The starting design was a 113-residue nanobody set against a GNAT-family acetyltransferase.

Target sequence: MKKPLIKVPFAFFIRDDTEQIIAGCSGSVMYGSIYTDLLWVHSDYRGKGFGRQLMEKVHDYGREMHCKIATVATMNFQKAKVFYEKLGYKCDLVRPGYVDGATCMFLKKVL

Starting nanobody: EVQLVESGGGVVQPGGSLRLSCVASRISYLPYVMAWYRQTPGNQRDWLATIILRGITDYADSVKGRFTVSRDNAKNTVYLQMNSLRPEDTALYYCRDLQNSYWGQGTLVTVSS

Numbering runs sequentially along each chain, with no antibody scheme. Every binding call here came from a prediction, so structures and outcomes alike were computed rather than measured.

The nanobody sat across the target's strands and adjoining loops. In CDR1, Y32 lay against target L38 and V33 against target W40. In CDR2, I52 touched target F13 and W40, I56 also met that F13, and R54 and D58 formed salt bridges with target D37 and R15, respectively. Framework W47 rested on target Q20, while CDR3 used R96, L98 and Q99 to hold the target's stretch from W40 to R46. Each design was built on the baseline, meaning the best one so far.

## Design 1: R96F/S101D

I'd call R96F/S101D a predicted loser for binding the target. Binder R96 had paired with target D44, while S101 only grazed target S43. The variant had no reliable placement, but removing a positive charge and adding a negative one near an aspartate seemed a poor match. The start remained the baseline.

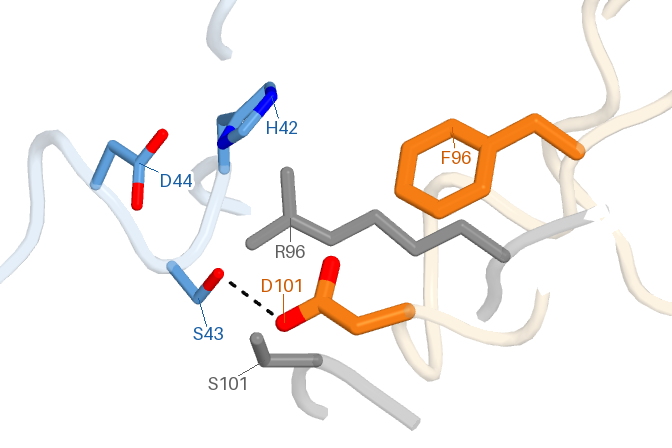
R96F/S101D beside target H42, S43 and D44, with old side chains gray, new ones orange and target residues blue. Here and below, any dashes link polar atoms that lie close in one sampled model; the discussion ignores those that don't recur across predictions.

## Design 2: V33I

When V33I was introduced, the modelled complex was weaker. Valine had sat against target W40, and isoleucine adds just one carbon. Its position was uncertain, so I could only infer that there was little spare room beside the ring.

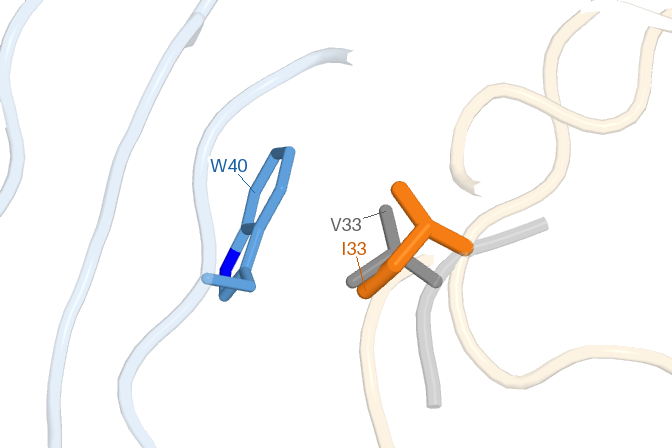
V33I next to target W40.

## Design 3: D58Y/N100E

Predicted affinity class for D58Y/N100E: badly compromised. Besides pairing with target R15, binder D58 had touched target I21 and hydrogen-bonded to its backbone. Binder N100 had no steady partner. I suspected the bulky tyrosine, but the swaps came together and gave no dependable structure.

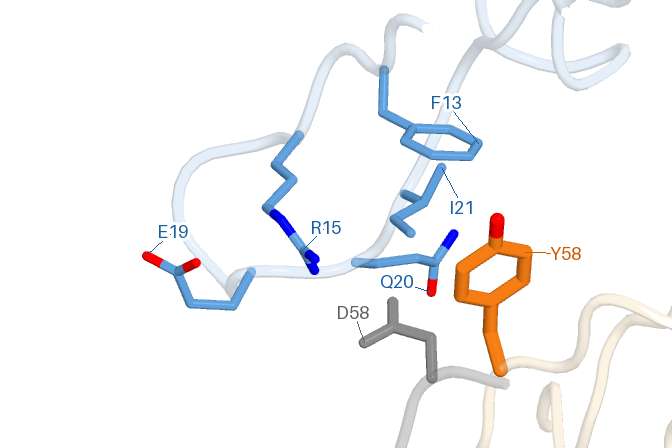
D58Y among target F13, R15, E19, Q20 and I21.

## Design 4: D58E

I'd rate D58E a heavy loser for predicted binding. Glutamate kept the charge that had paired with target R15, yet the nanobody found no convincing position. The extra methylene may have pushed the carboxylate past the backbone of target I21, suggesting that reach mattered more than charge.

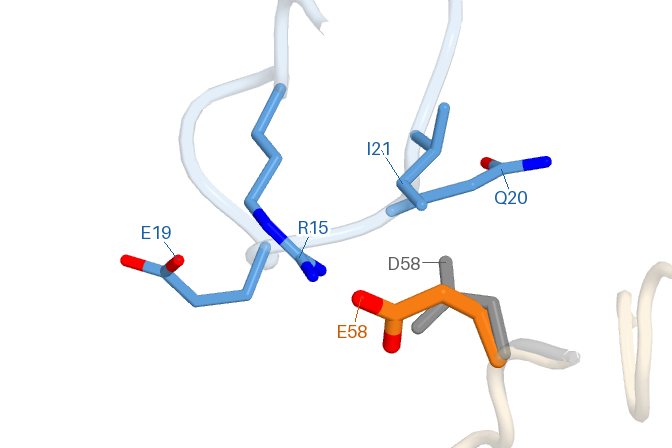
D58E overlaid on the earlier pose, with target R15, E19, Q20 and I21.

## Design 5: D58N

With D58N in place, the predicted complex was tighter. The salt bridge to target R15 disappeared, but asparagine hydrogen-bonded to the backbone of target E19 as well as I21, and lay against target Q20 and I21. Asparagine is about the size of aspartate, and its amide can donate hydrogen bonds as well as accept them, which probably suited this loop's exposed backbone. This became the baseline.

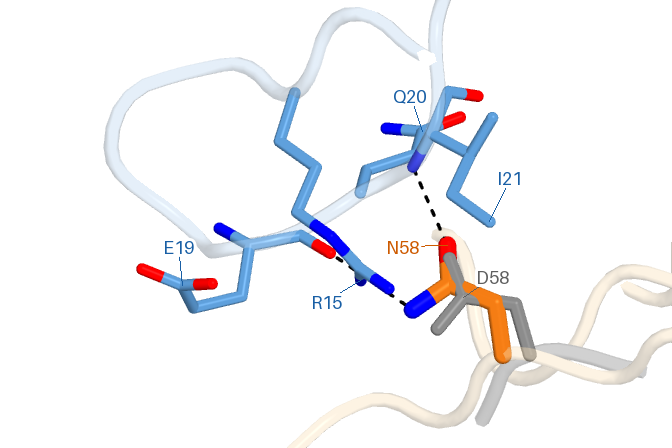
D58N beside target R15, E19, Q20 and I21.

## Design 6: S101Y

Expected affinity for S101Y: severely compromised. Serine had only brushed target S43, and the tyrosine variant could not be placed with confidence. So light a contact did not explain the drop, though a large ring may have crowded the interface edge.

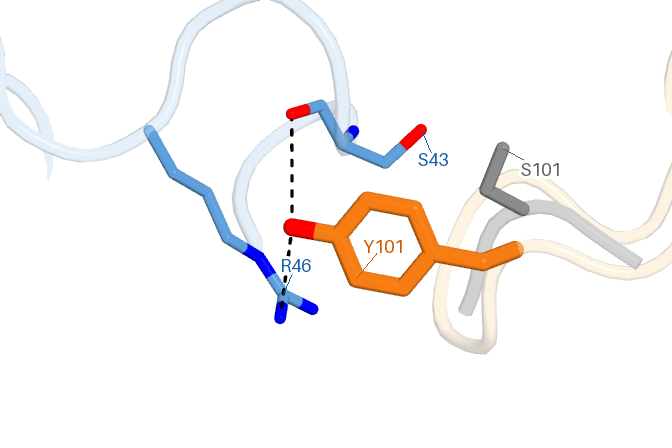
S101Y near target S43 and R46.

## Design 7: I56V/N58T

I'd call I56V/N58T a big loser for modelled binding. Valine shortened the side chain touching target F13, while threonine removed the amide bonded to the backbone of target E19 and I21. With no trustworthy structure, either or both could have been responsible.

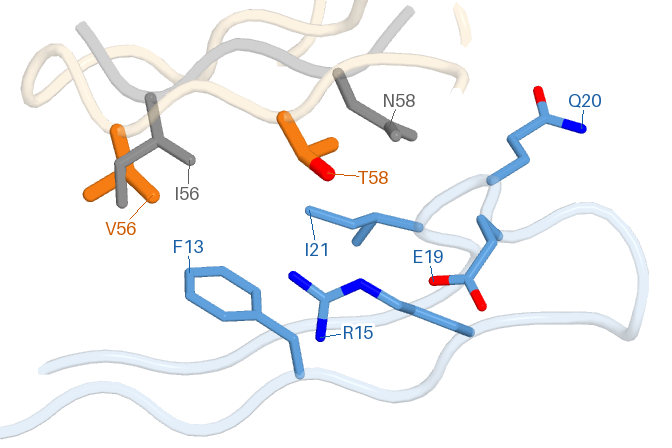
I56V/N58T with target F13, R15, E19, Q20 and I21.

## Design 8: N58D/L98N

When N58D/L98N went in, the computed complex was far weaker, and its geometry was unresolved. One swap undid the earlier gain. The other put a polar group where leucine had rested on target H42, and may also have unsettled the hydrogen bonds from the binder's backbone to target S43.

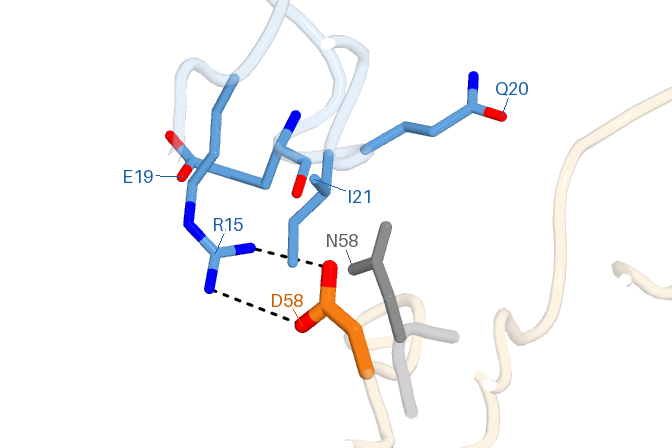
N58D beside target R15, E19, Q20 and I21.

## Design 9: Y32W/L98I

Predicted affinity for Y32W/L98I: compromised. Tryptophan still met target L38, and isoleucine kept both the contact with target H42 and the backbone bonds to target S43. Elsewhere, binder Y37 gained a hydrogen bond to target Q20 and binder W47 reached target E19, while binder R96 lost a hydrogen bond it made to target S43 in the baseline. These mixed changes did not clearly explain the decline.

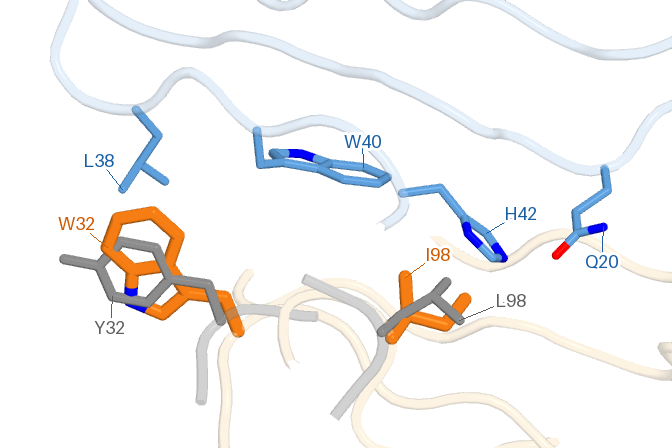
Y32W/L98I with target Q20, L38, W40 and H42.

## Design 10: Y32N/I52P

I'd mark Y32N/I52P as a major loser for predicted binding. The old side chains had covered target L38, F13 and W40, and no clear binding mode remained. Asparagine offers little to such a greasy patch, and proline may have distorted the binder's CDR2 backbone.

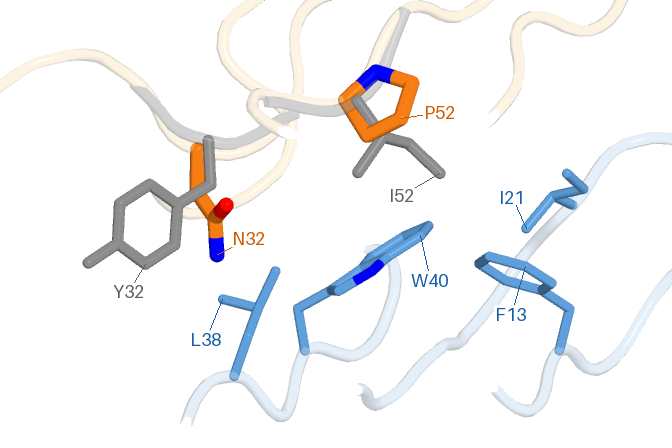
Y32N/I52P overlaid on the earlier pose, with target F13, I21, L38 and W40.

## Design 11: I52L/N58D

Once I52L/N58D was introduced, the modelled complex was weaker. Leucine still touched target F13 and W40. Aspartate recovered the salt bridge to target R15 but gave up target Q20 and the E19 backbone bond, and binder R96 lost its bond to target S43. The reversion alone might have accounted for this, so leucine's own effect stayed open.

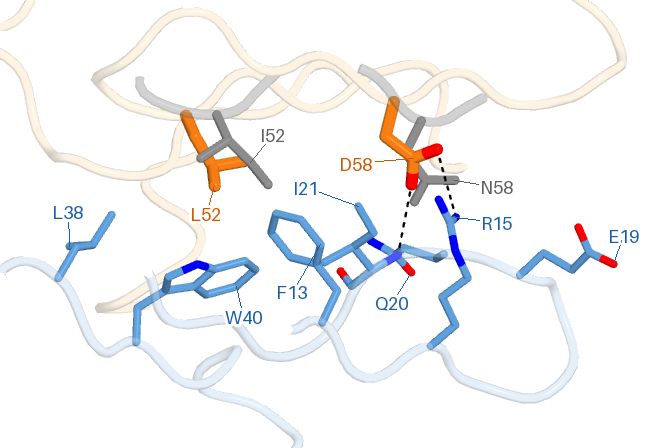
I52L/N58D among target F13, R15, E19, Q20, I21, L38 and W40.

## Design 12: V33L/R96T

Computed affinity class for V33L/R96T: heavily compromised. Leucine enlarged the side chain against target W40, and threonine removed the arginine that engaged target S43 and D44. No firm placement emerged, but crowding and a lost salt bridge would fit the earlier results at both positions.

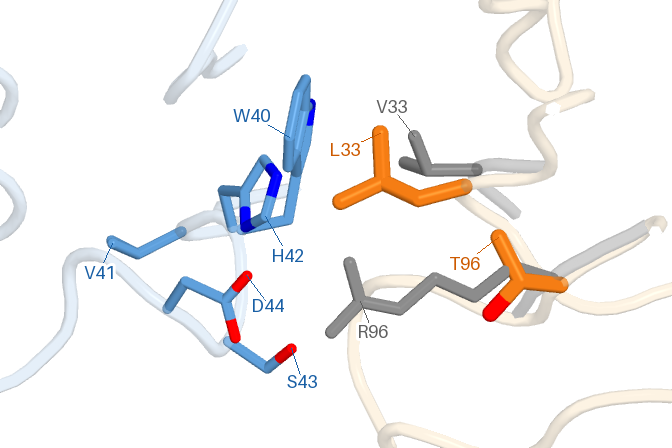
V33L/R96T overlaid on the earlier pose, with target W40, V41, H42, S43 and D44.

## Design 13: I52R

I'd call I52R a predicted loser by a wide margin. Isoleucine had nestled against the rings of target F13 and W40. Arginine's contacts could not be established, but burying a long, charged side chain there was probably costly.

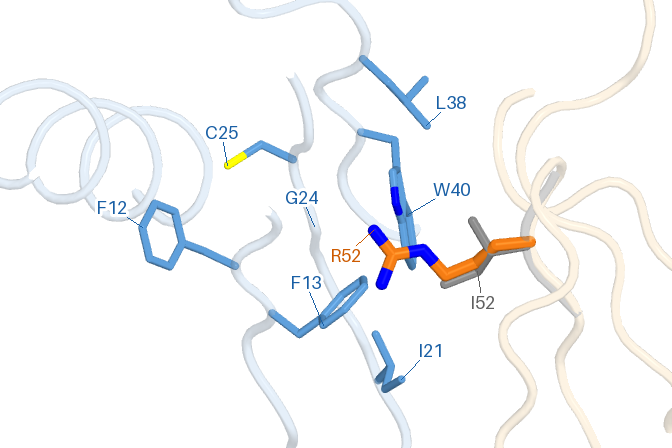
I52R overlaid on the earlier pose, with target residues including F13, I21, L38 and W40.

## Design 14: I52V/N100F

With I52V/N100F, the predicted complex was much weaker and had no settled arrangement. Valine may have left a gap against target F13 and W40. However, phenylalanine added bulk at a binder position with no stable target contact and could have reshaped CDR3, so I couldn't blame valine alone.

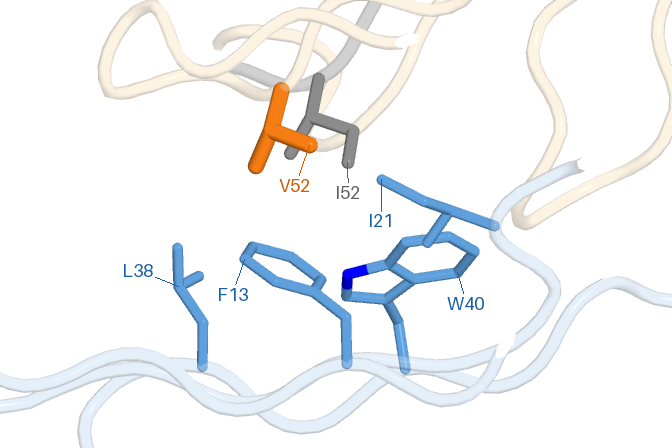
I52V beside target F13, I21, L38 and W40.

## Design 15: I56V/Q99W

Expected affinity for I56V/Q99W: sharply compromised. Binder Q99 had lain on target W40, with its backbone bonded to target R46. The new contacts were uncertain, and tryptophan may have been too broad. I56V had also appeared in an earlier steep drop, so reduced contact with target F13 was equally plausible.

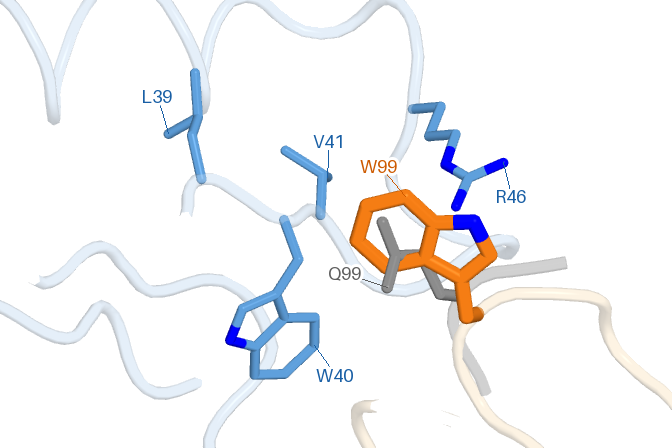
Q99W near target L39, W40, V41 and R46.

## Design 16: N58D/L98K

I'd count N58D/L98K a heavy loser for computed binding. The amide at binder position 58 was gone again, and a charged lysine replaced the leucine against target H42. No reliable structure resulted, though this second polar replacement hinted that binder position 98 preferred a hydrophobic side chain. The baseline still carried only D58N.

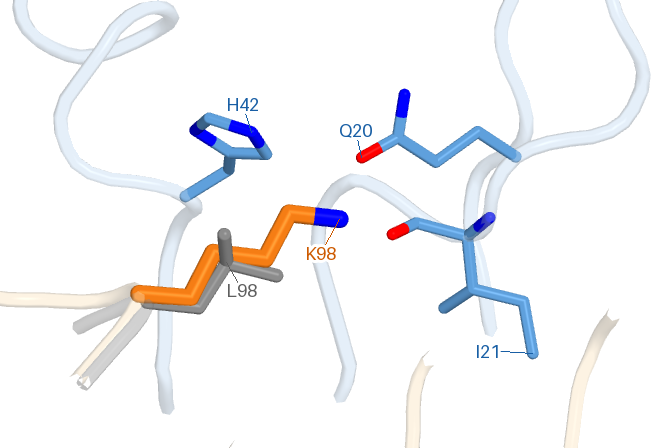
L98K overlaid on the earlier pose, with target Q20, I21 and H42.

## Design 17: Y32A/Q99R

When Y32A/Q99R was introduced, the modelled complex was tighter. Alanine still touched target L38, so that contact did not need a ring. Arginine kept glutamine's contacts with target W40 and R46 and added a hydrogen bond to the backbone of target L39. Its slim chain plausibly lay along the tryptophan while its tip reached a carbonyl, but neither swap was tried alone, so neither earned sole credit. Both were kept.

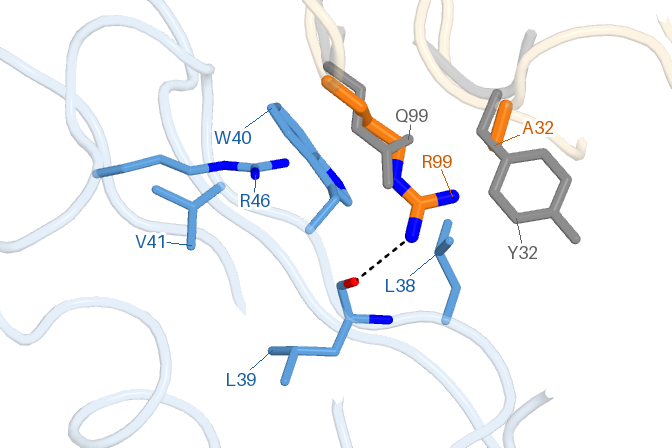
Y32A/Q99R with target L38, L39, W40, V41 and R46.

## What the predictions favored

The best design overall was Y32A/D58N/Q99R. Its predicted binding was far better than the start's, though confidence in the interface was only moderate.

Final nanobody: EVQLVESGGGVVQPGGSLRLSCVASRISYLPAVMAWYRQTPGNQRDWLATIILRGITNYADSVKGRFTVSRDNAKNTVYLQMNSLRPEDTALYYCRDLRNSYWGQGTLVTVSS

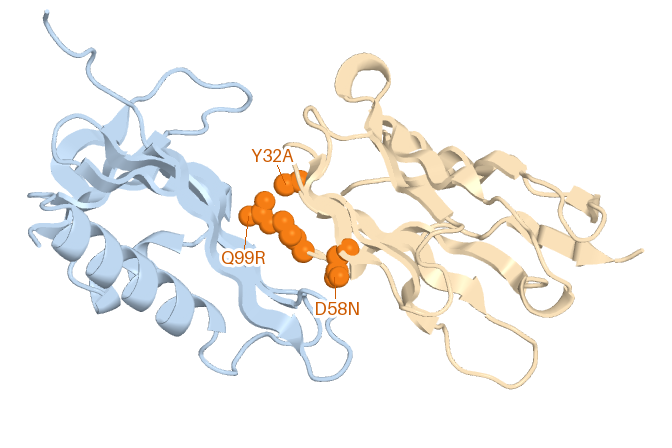
The whole final complex, with the target pale blue, the binder pale orange and the side chains changed by Y32A/D58N/Q99R as orange spheres.

The predictions favored a closely fitted hydrophobic center, with binder V33, I52 and I56 covering target W40 and F13. Alanine was enough at binder position 32, at least alongside R99. Around that center, they favored polar groups that reached the target's backbone: a short amide at binder 58 for target E19 and I21, and a long arginine at binder 99 for target L39. The best design also retained binder L98 against target H42 and S43, binder W47 on target Q20, and the salt bridges from binder R54 and R96 to target D37 and D44.

The clearest things to avoid on the binder, each shown by a single swap, were extra bulk at 33, arginine at 52, a longer acid at 58 and a large ring at 101. Paired swaps argued more tentatively against shortening I52 or I56, replacing R96, or making 98 polar. On this target, the predictions rewarded close fit and backbone hydrogen bonding, even at the price of a salt bridge.